Biochemist: This site on the CRISPR-associated endoribonuclease Cas2 from Planococcaceae mixes greasy side chains with polar groups and lysines across a helix, a loop and neighboring strands. An antibody Fv must cover the former while replacing the water around the latter.

The target: MRLLVFFDLPVDTSNDRKNYRKFRKFLIENGYMMVQYSIYAKIILNHSVLAYQKKKLMDQVPRKGTVDLLLITEKQYAGMERVTSMKKEAAQIASVERIIEL

The starting Fv, numbered sequentially along each chain: VH: EVQLVESGPGLVQPSQSLSITCTVSGFSLTTSQVHWVRQSPGKGLEWLGVIWGDDYKHYNAAFISRLSITKDNSKSQVFFKMNSLQPNDTAVYYCDRLYDDDDPFSYWGQGTLVTVSA VL: DVLMTQSPLSLPVSLGDQASISCRSSQTLELFVDLNLLEWYLQKPGQSPKLLIYKASDRAYGVPDRFSGSGSGTDFTLKISRVEAEDLGVYYCFQIANLPFTFGGGTKLEIK

Structure prediction before any mutation:
């Protein structure tokens, strides 16, 4: 299974940018990998840990913005189709530079 | 293959502490979790707590003040300690590994009867 | 905490009968869309509980197809199409959707 995390967090204030960096750092440190800008995925091997993983994630969600969760199968994840020619790295580079400036 | 075996004292006097060791084989404590459950005639099955692969713990709120779960990953052992036992703590105590998507069984120990004398 | 209510508490049957056991939770067990984290266990006399059903409707390995789980959200049912002597014992529902995890009170399946 893959647990997908979609987020749209404000970056308007210094506190907003701090919360953004803290949440992204939490995802990376807890085994989430970037799929696309503001979309992260974690491999979940067993359904028995889902309550724990969801609770741990929810405890880190900032008060402002949106965070959405979607659980998909490995087959569904492997079936993801890229329908543009734009390189993922170019979008990630822009995201990283914005995060660094926060 | 996958096994969990509880080892405990059997008889405990009131106000004493209970210590149970769960010895596991066939899986790693660093990537799996061990749950503790007890069964009594008056209350049936009660989930007591869990230790996760990352060493984090969750306890049933009714037991949090007197329950401690720890483990030794290298010895494949999980340690259950409960303080201040009373006669209503008399139960069969189990350690278990819940259903794993890659190994489609739930594995329970045989259970250990703990009697708290009146 | 999620309260798990089973009915009936005792279910007397004849061998070959159909049996139906209900489990109701005080909160939804649908942790994600179409994922209901409810399990069914059978405990035979003198044995540890054994998993029958996980994710509300999936049979554990080696469980006969006469066992079927159904339901979603807060209402769940275990059905046994043709009861055999080896099916006698106490059935428990168990939720793993919300910490702390909780069991139902049990349903005893016994001969009339």
């Amino acid at each position: 299974m893959r647990l997908l995390v979609f987020f749209d967090l404000p970056v308007d204030t210094s506190n907003d940018r701090k919360n953004y960096r803290k949440f992204r750092k939490f995802l990376i440190e807890n085994g989430y990998m970037m799929v696309q800008y503001s979309i992260y995925a974690k491999i979940i091997l067993n359904h028995s840990v889902l309550a724990y993983q969801k609770k741990k994630l929810m405890d880190q969600v900032p008060r402002k913005g949106t965070v959405d969760l979607l659980l998909i199968t490995e087959k569904q994840y492997a079936g993801m189709e890229r329908v543009t020619s734009m390189k993922k790295e170019a979008a990630q580079i822009a995201s990283v530079e914005r995060i660094i400036e926060l | 293959e996958v096994q969990l075996v509880e080892s405990g004292p059997g008889l405990v006097q009131p106000s004493q502490s209970l210590s149970i060791t769960c010895t596991v084989s066939g899986f790693s404590l660093t990537t799996s979790q061990v749950h503790w459950v007890r069964q009594s005639p008056g209350k049936g099955l009660e989930w007591l707590g869990v230790i996760w692969g990352d060493d984090y713990k969750h306890y049933n709120a009714a037991f949090i003040s007197r329950l401690s779960i720890t483990k030794d990953n290298s010895k494949s052992q999980v340690f259950f300690k409960m303080n201040s036992l009373q006669p209503n703590d008399t139960a069969v105590y189990y350690c278990d590994r819940l259903y794993d998507d890659d190994d489609p069984f739930s594995y329970w120990g045989q259970g250990t009867l703990v009697t708290v004398s009146a | 905490d999620v309260l798990m209510t089973q009915s009936p508490l005792s279910l007397p049957v004849s061998l070959g009968d159909q049996a139906s056991i209900s489990c109701r939770s005080s909160q939804t067990l649908e942790l994600f869309v179409d994922l209901n984290l409810l399990e069914w266990y059978l405990q035979k006399p003198g044995q540890s509980p054994k998993l029958l059903i996980y994710k509300a409707s999936d049979r554990a390995y080696g469980v006969p197809d006469r066992f079927s789980g159904s339901g979603s959200g807060t209402d769940f049912t275990l059905k046994i199409s043709r009861v055999e002597a080896e099916d006698l014992g106490v059935y428990y529902c168990f939720q793993i959707a919300n910490l702390p995890f909780t069991f139902g009170g049990g349903t005893k399946l016994e001969i009339k």

Structural biologist: All structures and binding outcomes here come from calculation, not measurement. Each variant is built on the current lead and compared with it.

Biochemist: What does heavy-chain D100E/D101V with light-chain F101M do?

Structural biologist: Predicted affinity falls sharply. The CDR-H3 aspartates originally hydrogen-bond to target Asn46, Asp101 also to target His47, and light-chain Phe101 rests against target Ala51. Valine has no polar side chain to offer, but with no reliable pose, blame cannot be assigned.

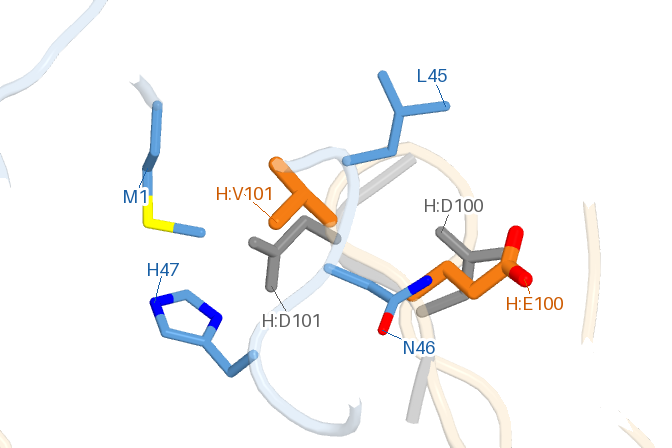
Heavy-chain D100E/D101V near target Asn46 and His47, with old side chains gray, new ones orange and target residues blue. Each close-up shows one of several predicted models, with close polar atoms joined by dashes; only those that persist from model to model count as bonds in the text.

Biochemist: And heavy-chain Q33E, in CDR-H1?

Structural biologist: It ranks higher and becomes the current lead. Both side chains hydrogen-bond to target Ser48, while heavy-chain Asp100 loses its bond to target Asn46. A carboxylate may accept the serine's hydrogen more strongly, though the contacts alone don't explain the gain.

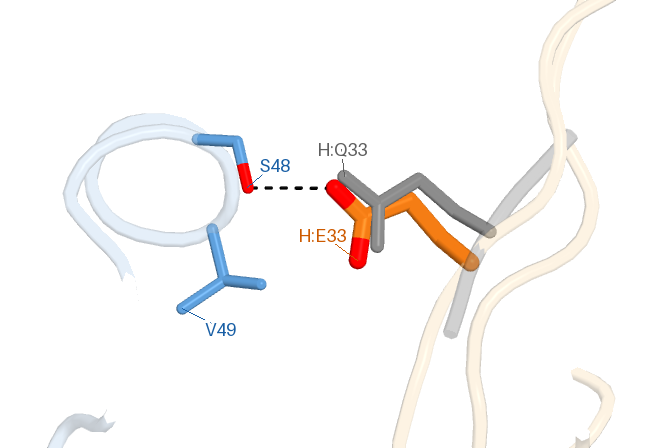
Heavy-chain Q33E beside target Ser48 and Val49.

Biochemist: Heavy-chain D101E?

Structural biologist: Predicted affinity falls. The contacts with target Asn46 and His47 give way to a backbone hydrogen bond with target Leu45. The charge is unchanged, so the extra methylene probably misplaces it.

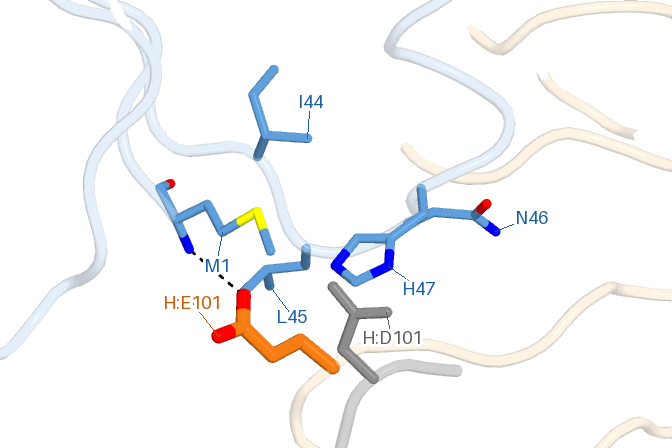
Heavy-chain D101E with target Leu45, Asn46 and His47.

Biochemist: How about heavy-chain H58G with light-chain L31Y/L99F?

Structural biologist: The calculation strongly disfavors it, and the pose is uncertain. In the lead, heavy-chain His58 and light-chain Leu99 touch target Tyr52, while light-chain Leu31 lies against target Leu50 and Lys54. Losing one ring and adding two could spoil that fit along the helix.

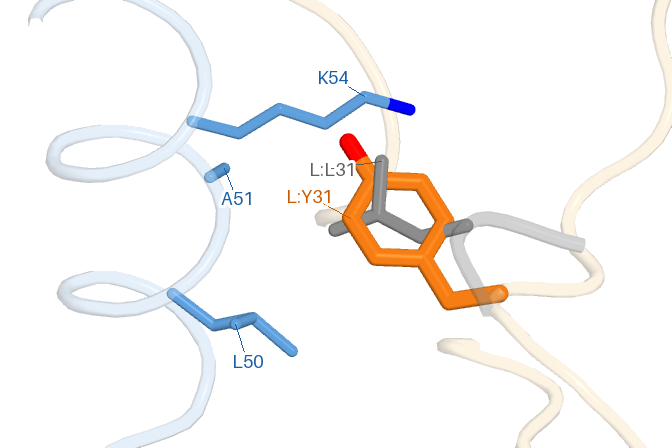
Light-chain L31Y near target Leu50, Ala51 and Lys54.

Biochemist: What about heavy-chain D100N?

Structural biologist: The ranking is essentially unchanged, so the lead stays. The amide adds a hydrogen bond to target Asn46 and touches target Leu45, but heavy-chain Asp101 loses its backbone bond to that asparagine. The charge seems dispensable here.

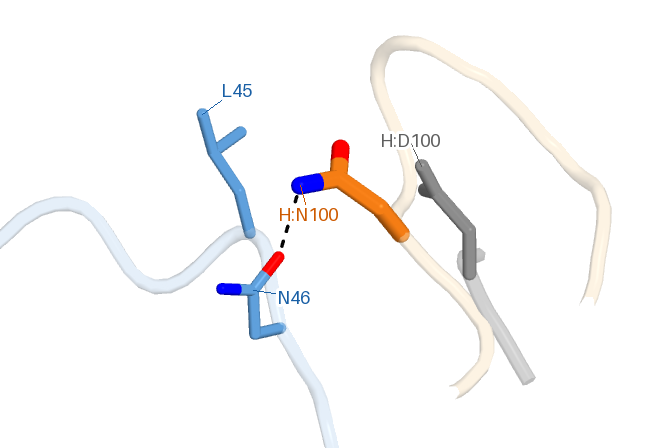
Heavy-chain D100N beside target Leu45 and Asn46.

Biochemist: Light-chain N98Q, in CDR-L3?

Structural biologist: It is predicted to bind far more weakly. Either amide only grazes target Ala51, which explains little. The cost may be indirect, since heavy-chain Asp101 loses some contact with target Asn46 and His47.

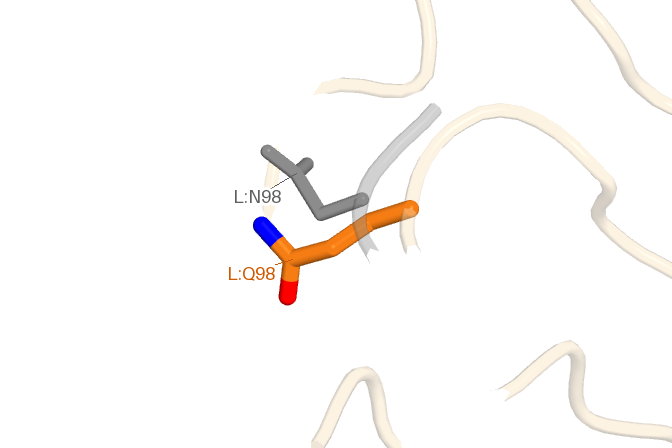
Light-chain N98Q, with no target residue close enough to be drawn.

Biochemist: Take heavy-chain R97G/D100N with light-chain F101P.

Structural biologist: That ranks much lower. Proline gives up the phenylalanine's contact with target Ala51, and heavy-chain Asn100 merely brushes target Leu45 and Asn46. Neither arginine nor glycine at heavy-chain 97 holds the target. Since D100N alone is neutral, I suspect the glycine or proline disturbs loop shape.

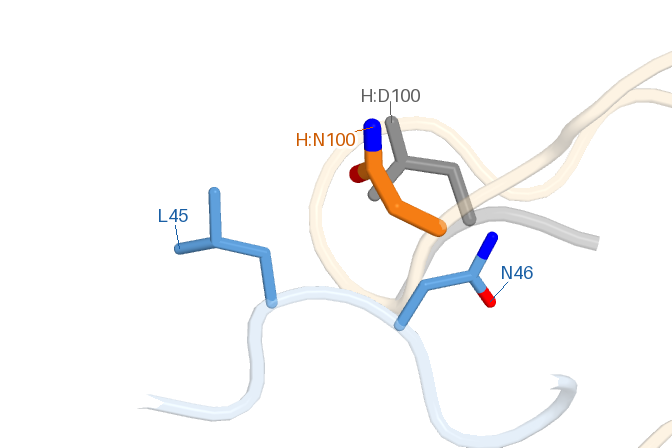
Heavy-chain D100N near target Leu45 and Asn46.

Biochemist: Heavy-chain D101H?

Structural biologist: The calculation disfavors it. Histidine leans on target Leu45 and hydrogen-bonds to its backbone, abandoning target Asn46 and His47. Like glutamate, it may be too large for aspartate's place.

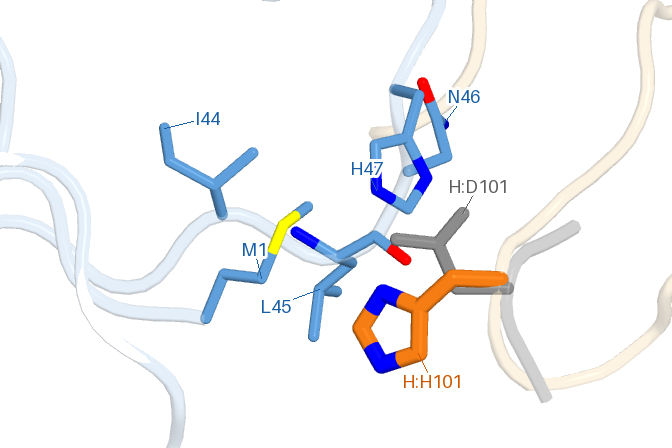
Heavy-chain D101H with target Leu45, Asn46 and His47.

Biochemist: Heavy-chain D54N with light-chain A97P/F101Y?

Structural biologist: Predicted affinity falls steeply, and no dependable pose emerges. In the lead, heavy-chain Asp54 of CDR-H2 hydrogen-bonds to target Tyr52 and forms a salt bridge with target Lys56, which a neutral amide cannot. Both light-chain mutations lie by target Ala51 and could also contribute.

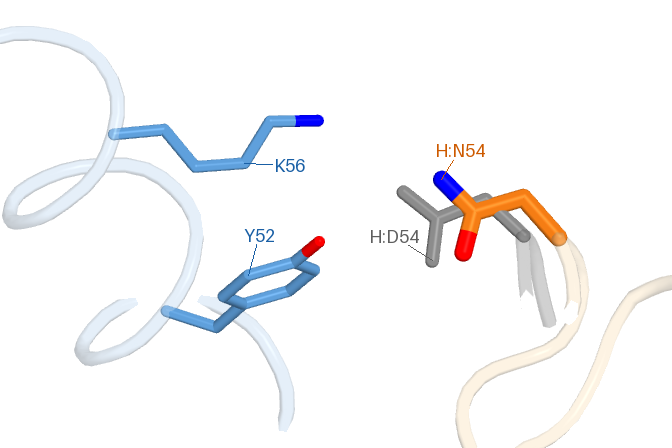
Heavy-chain D54N, laid onto the earlier design's pose, near target Tyr52 and Lys56.

Biochemist: What does light-chain F32K do in CDR-L1?

Structural biologist: It ranks far lower, without a trustworthy pose. The phenylalanine nestles among target Leu3, Leu50 and Leu71, where burying a charge would probably be costly.

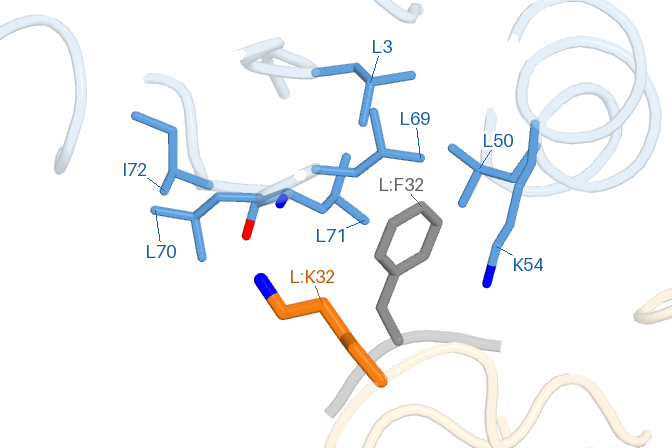
Light-chain F32K, laid onto the earlier design's pose, near target Leu3, Leu50 and Leu71.

Biochemist: Heavy-chain D101Q with light-chain L31I/K55L?

Structural biologist: This variant is predicted to bind more weakly. Glutamine trades target Asn46 and His47 for target Met1 and the backbone of target Ile44 and Leu45. Isoleucine only skims target Leu50 and Lys54, while the new leucine keeps lysine's contact with target His47. Either of the first two shifts could be responsible.

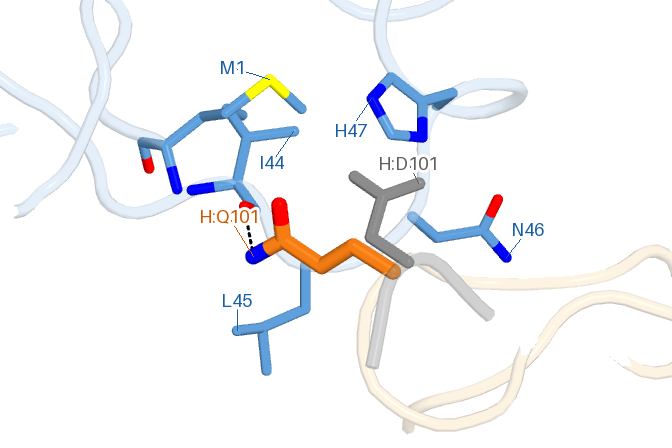
Heavy-chain D101Q with target Met1, Ile44, Leu45 and His47.

Biochemist: And heavy-chain W52F/H58R/D101N?

Structural biologist: It is heavily disfavored by the calculation. Phenylalanine retains contact with target Val49 and Tyr52, but arginine leaves that tyrosine and just reaches target Lys55, a like charge. Asparagine keeps a hydrogen bond to target His47 and adds backbone bonds to target Ile44 and Leu45. Extra hydrogen bonds evidently guarantee nothing.

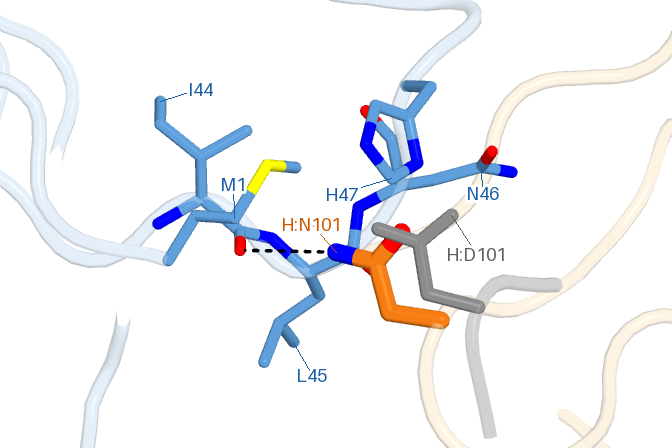
Heavy-chain D101N with target Ile44, Leu45 and His47.

Biochemist: What about light-chain L31Y alone?

Structural biologist: Predicted affinity falls markedly. Tyrosine still meets target Leu50 but loses both the packing and the backbone hydrogen bond with target Lys54. The ring likely fits poorly, and could suffice to explain the earlier variant containing it.

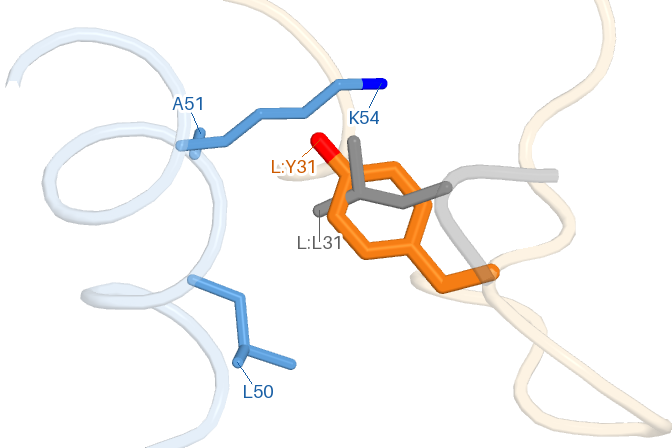
Light-chain L31Y beside target Leu50 and Lys54.

Biochemist: Heavy-chain Y56F with light-chain L31R/L35A?

Structural biologist: It ranks much lower, with no credible pose. In the lead, heavy-chain Tyr56 touches target Tyr52 and light-chain Leu35 touches target His47. Alanine shortens that reach, and arginine would bring positive charge near target Lys54, though neither effect is isolated.

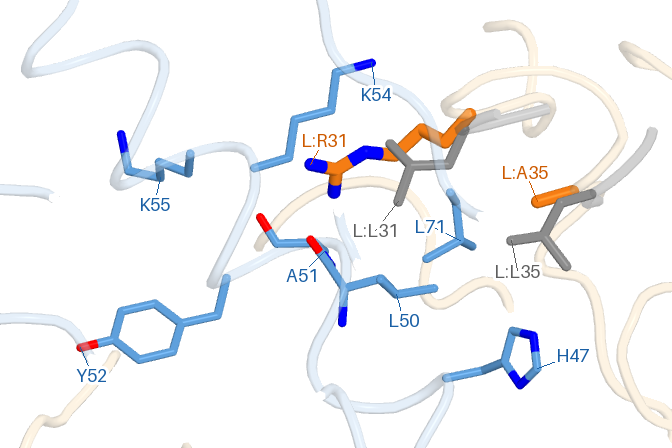
Light-chain L31R/L35A, laid onto the earlier design's pose, near target His47, Leu50 and Lys54.

Biochemist: Heavy-chain W52L/D54R/Y56V, all in CDR-H2?

Structural biologist: Much weaker binding is predicted. Leucine and valine still touch target Tyr52, but the contact with target Val49 goes. Arginine makes no lasting contact, forfeiting the hydrogen bond to target Tyr52 and the salt bridge with target Lys56. Smaller surfaces and reversed charge plausibly both hurt.

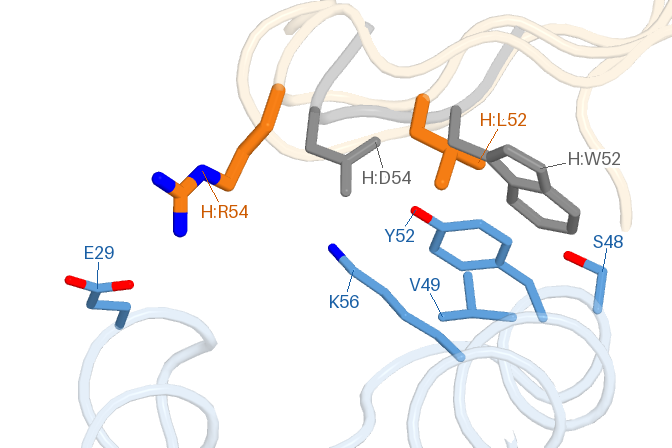
Heavy-chain W52L/D54R near target Val49, Tyr52 and Lys56.

Biochemist: Light-chain I96F/A97F/F101N?

Structural biologist: The calculation strongly disfavors it and cannot settle on a pose. These CDR-L3 positions face target Ser48 and Ala51 in the lead. Two new rings may crowd the helix, while asparagine removes nonpolar cover.

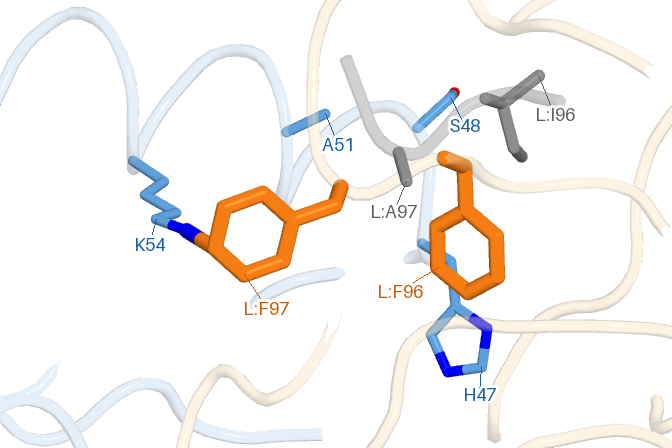
Light-chain I96F/A97F near target Ser48 and Ala51.

Biochemist: And light-chain F32Q?

Structural biologist: Predicted affinity falls a long way, again with an unresolved pose. Neutral glutamine fares badly just as lysine does, suggesting that target Leu3, Leu50 and Leu71 need a large nonpolar partner.

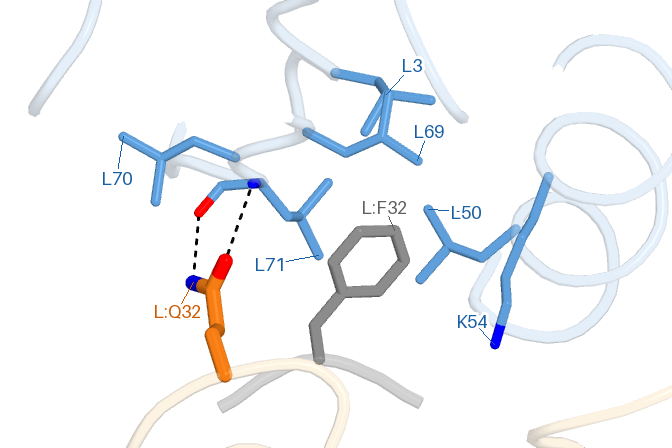
Light-chain F32Q near target Leu3, Leu50 and Leu71.

Biochemist: Heavy-chain L98G/D100N/P104N?

Structural biologist: It is predicted to bind more tightly and becomes the current lead. Glycine surrenders leucine's contact with target Ser48, and position 104 makes no steady contact either way. Heavy-chain Asn100 touches target Leu45 and hydrogen-bonds to target Asn46, as heavy-chain Ser32 and Glu33 now do. Because D100N alone is neutral, the other mutations may let CDR-H3 settle differently, but none can be credited individually.

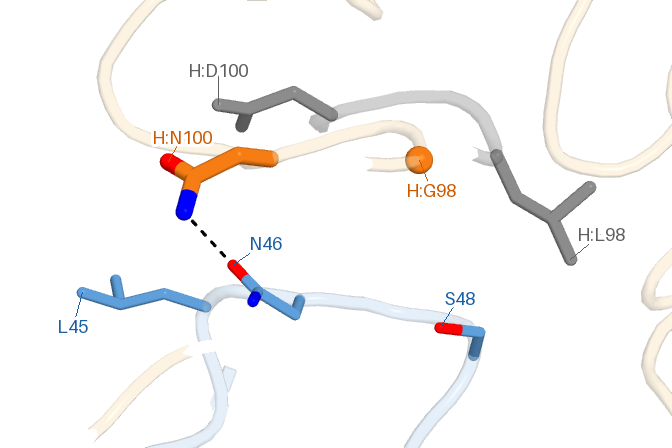
Heavy-chain L98G/D100N with target Leu45, Asn46 and Ser48.

Biochemist: Which design is best overall?

Structural biologist: That one, carrying heavy-chain Q33E/L98G/D100N/P104N and the original light chain. It ranks far above the start, with a confidently modelled interface.

Its sequence: VH: EVQLVESGPGLVQPSQSLSITCTVSGFSLTTSEVHWVRQSPGKGLEWLGVIWGDDYKHYNAAFISRLSITKDNSKSQVFFKMNSLQPNDTAVYYCDRGYNDDDNFSYWGQGTLVTVSA VL: DVLMTQSPLSLPVSLGDQASISCRSSQTLELFVDLNLLEWYLQKPGQSPKLLIYKASDRAYGVPDRFSGSGSGTDFTLKISRVEAEDLGVYYCFQIANLPFTFGGGTKLEIK

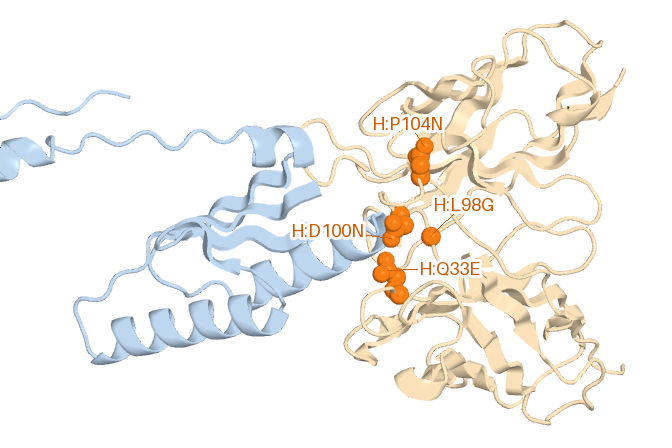
The final complex, target pale blue and binder pale orange, with side chains that differ from the start as orange spheres.

Biochemist: So what does this target want?

Structural biologist: The predictions favor compact polar partners around target Asn46, His47 and Ser48: glutamate at heavy-chain 33, aspartate at 101, and asparagine or aspartate at 100. On the nonpolar side, they favor light-chain Phe32 against the target's leucines and light-chain Leu31 against target Leu50 and Lys54. They also support keeping heavy-chain Trp52, Tyr56 and His58 around target Tyr52, heavy-chain Asp54 opposite target Lys56, and light-chain Phe101 by target Ala51, though those are changed only in combinations. They argue against larger residues at heavy-chain 101, polar ones at light-chain 32, tyrosine at light-chain 31 and glutamine at light-chain 98, and, more tentatively, against positive charge facing the target's lysines.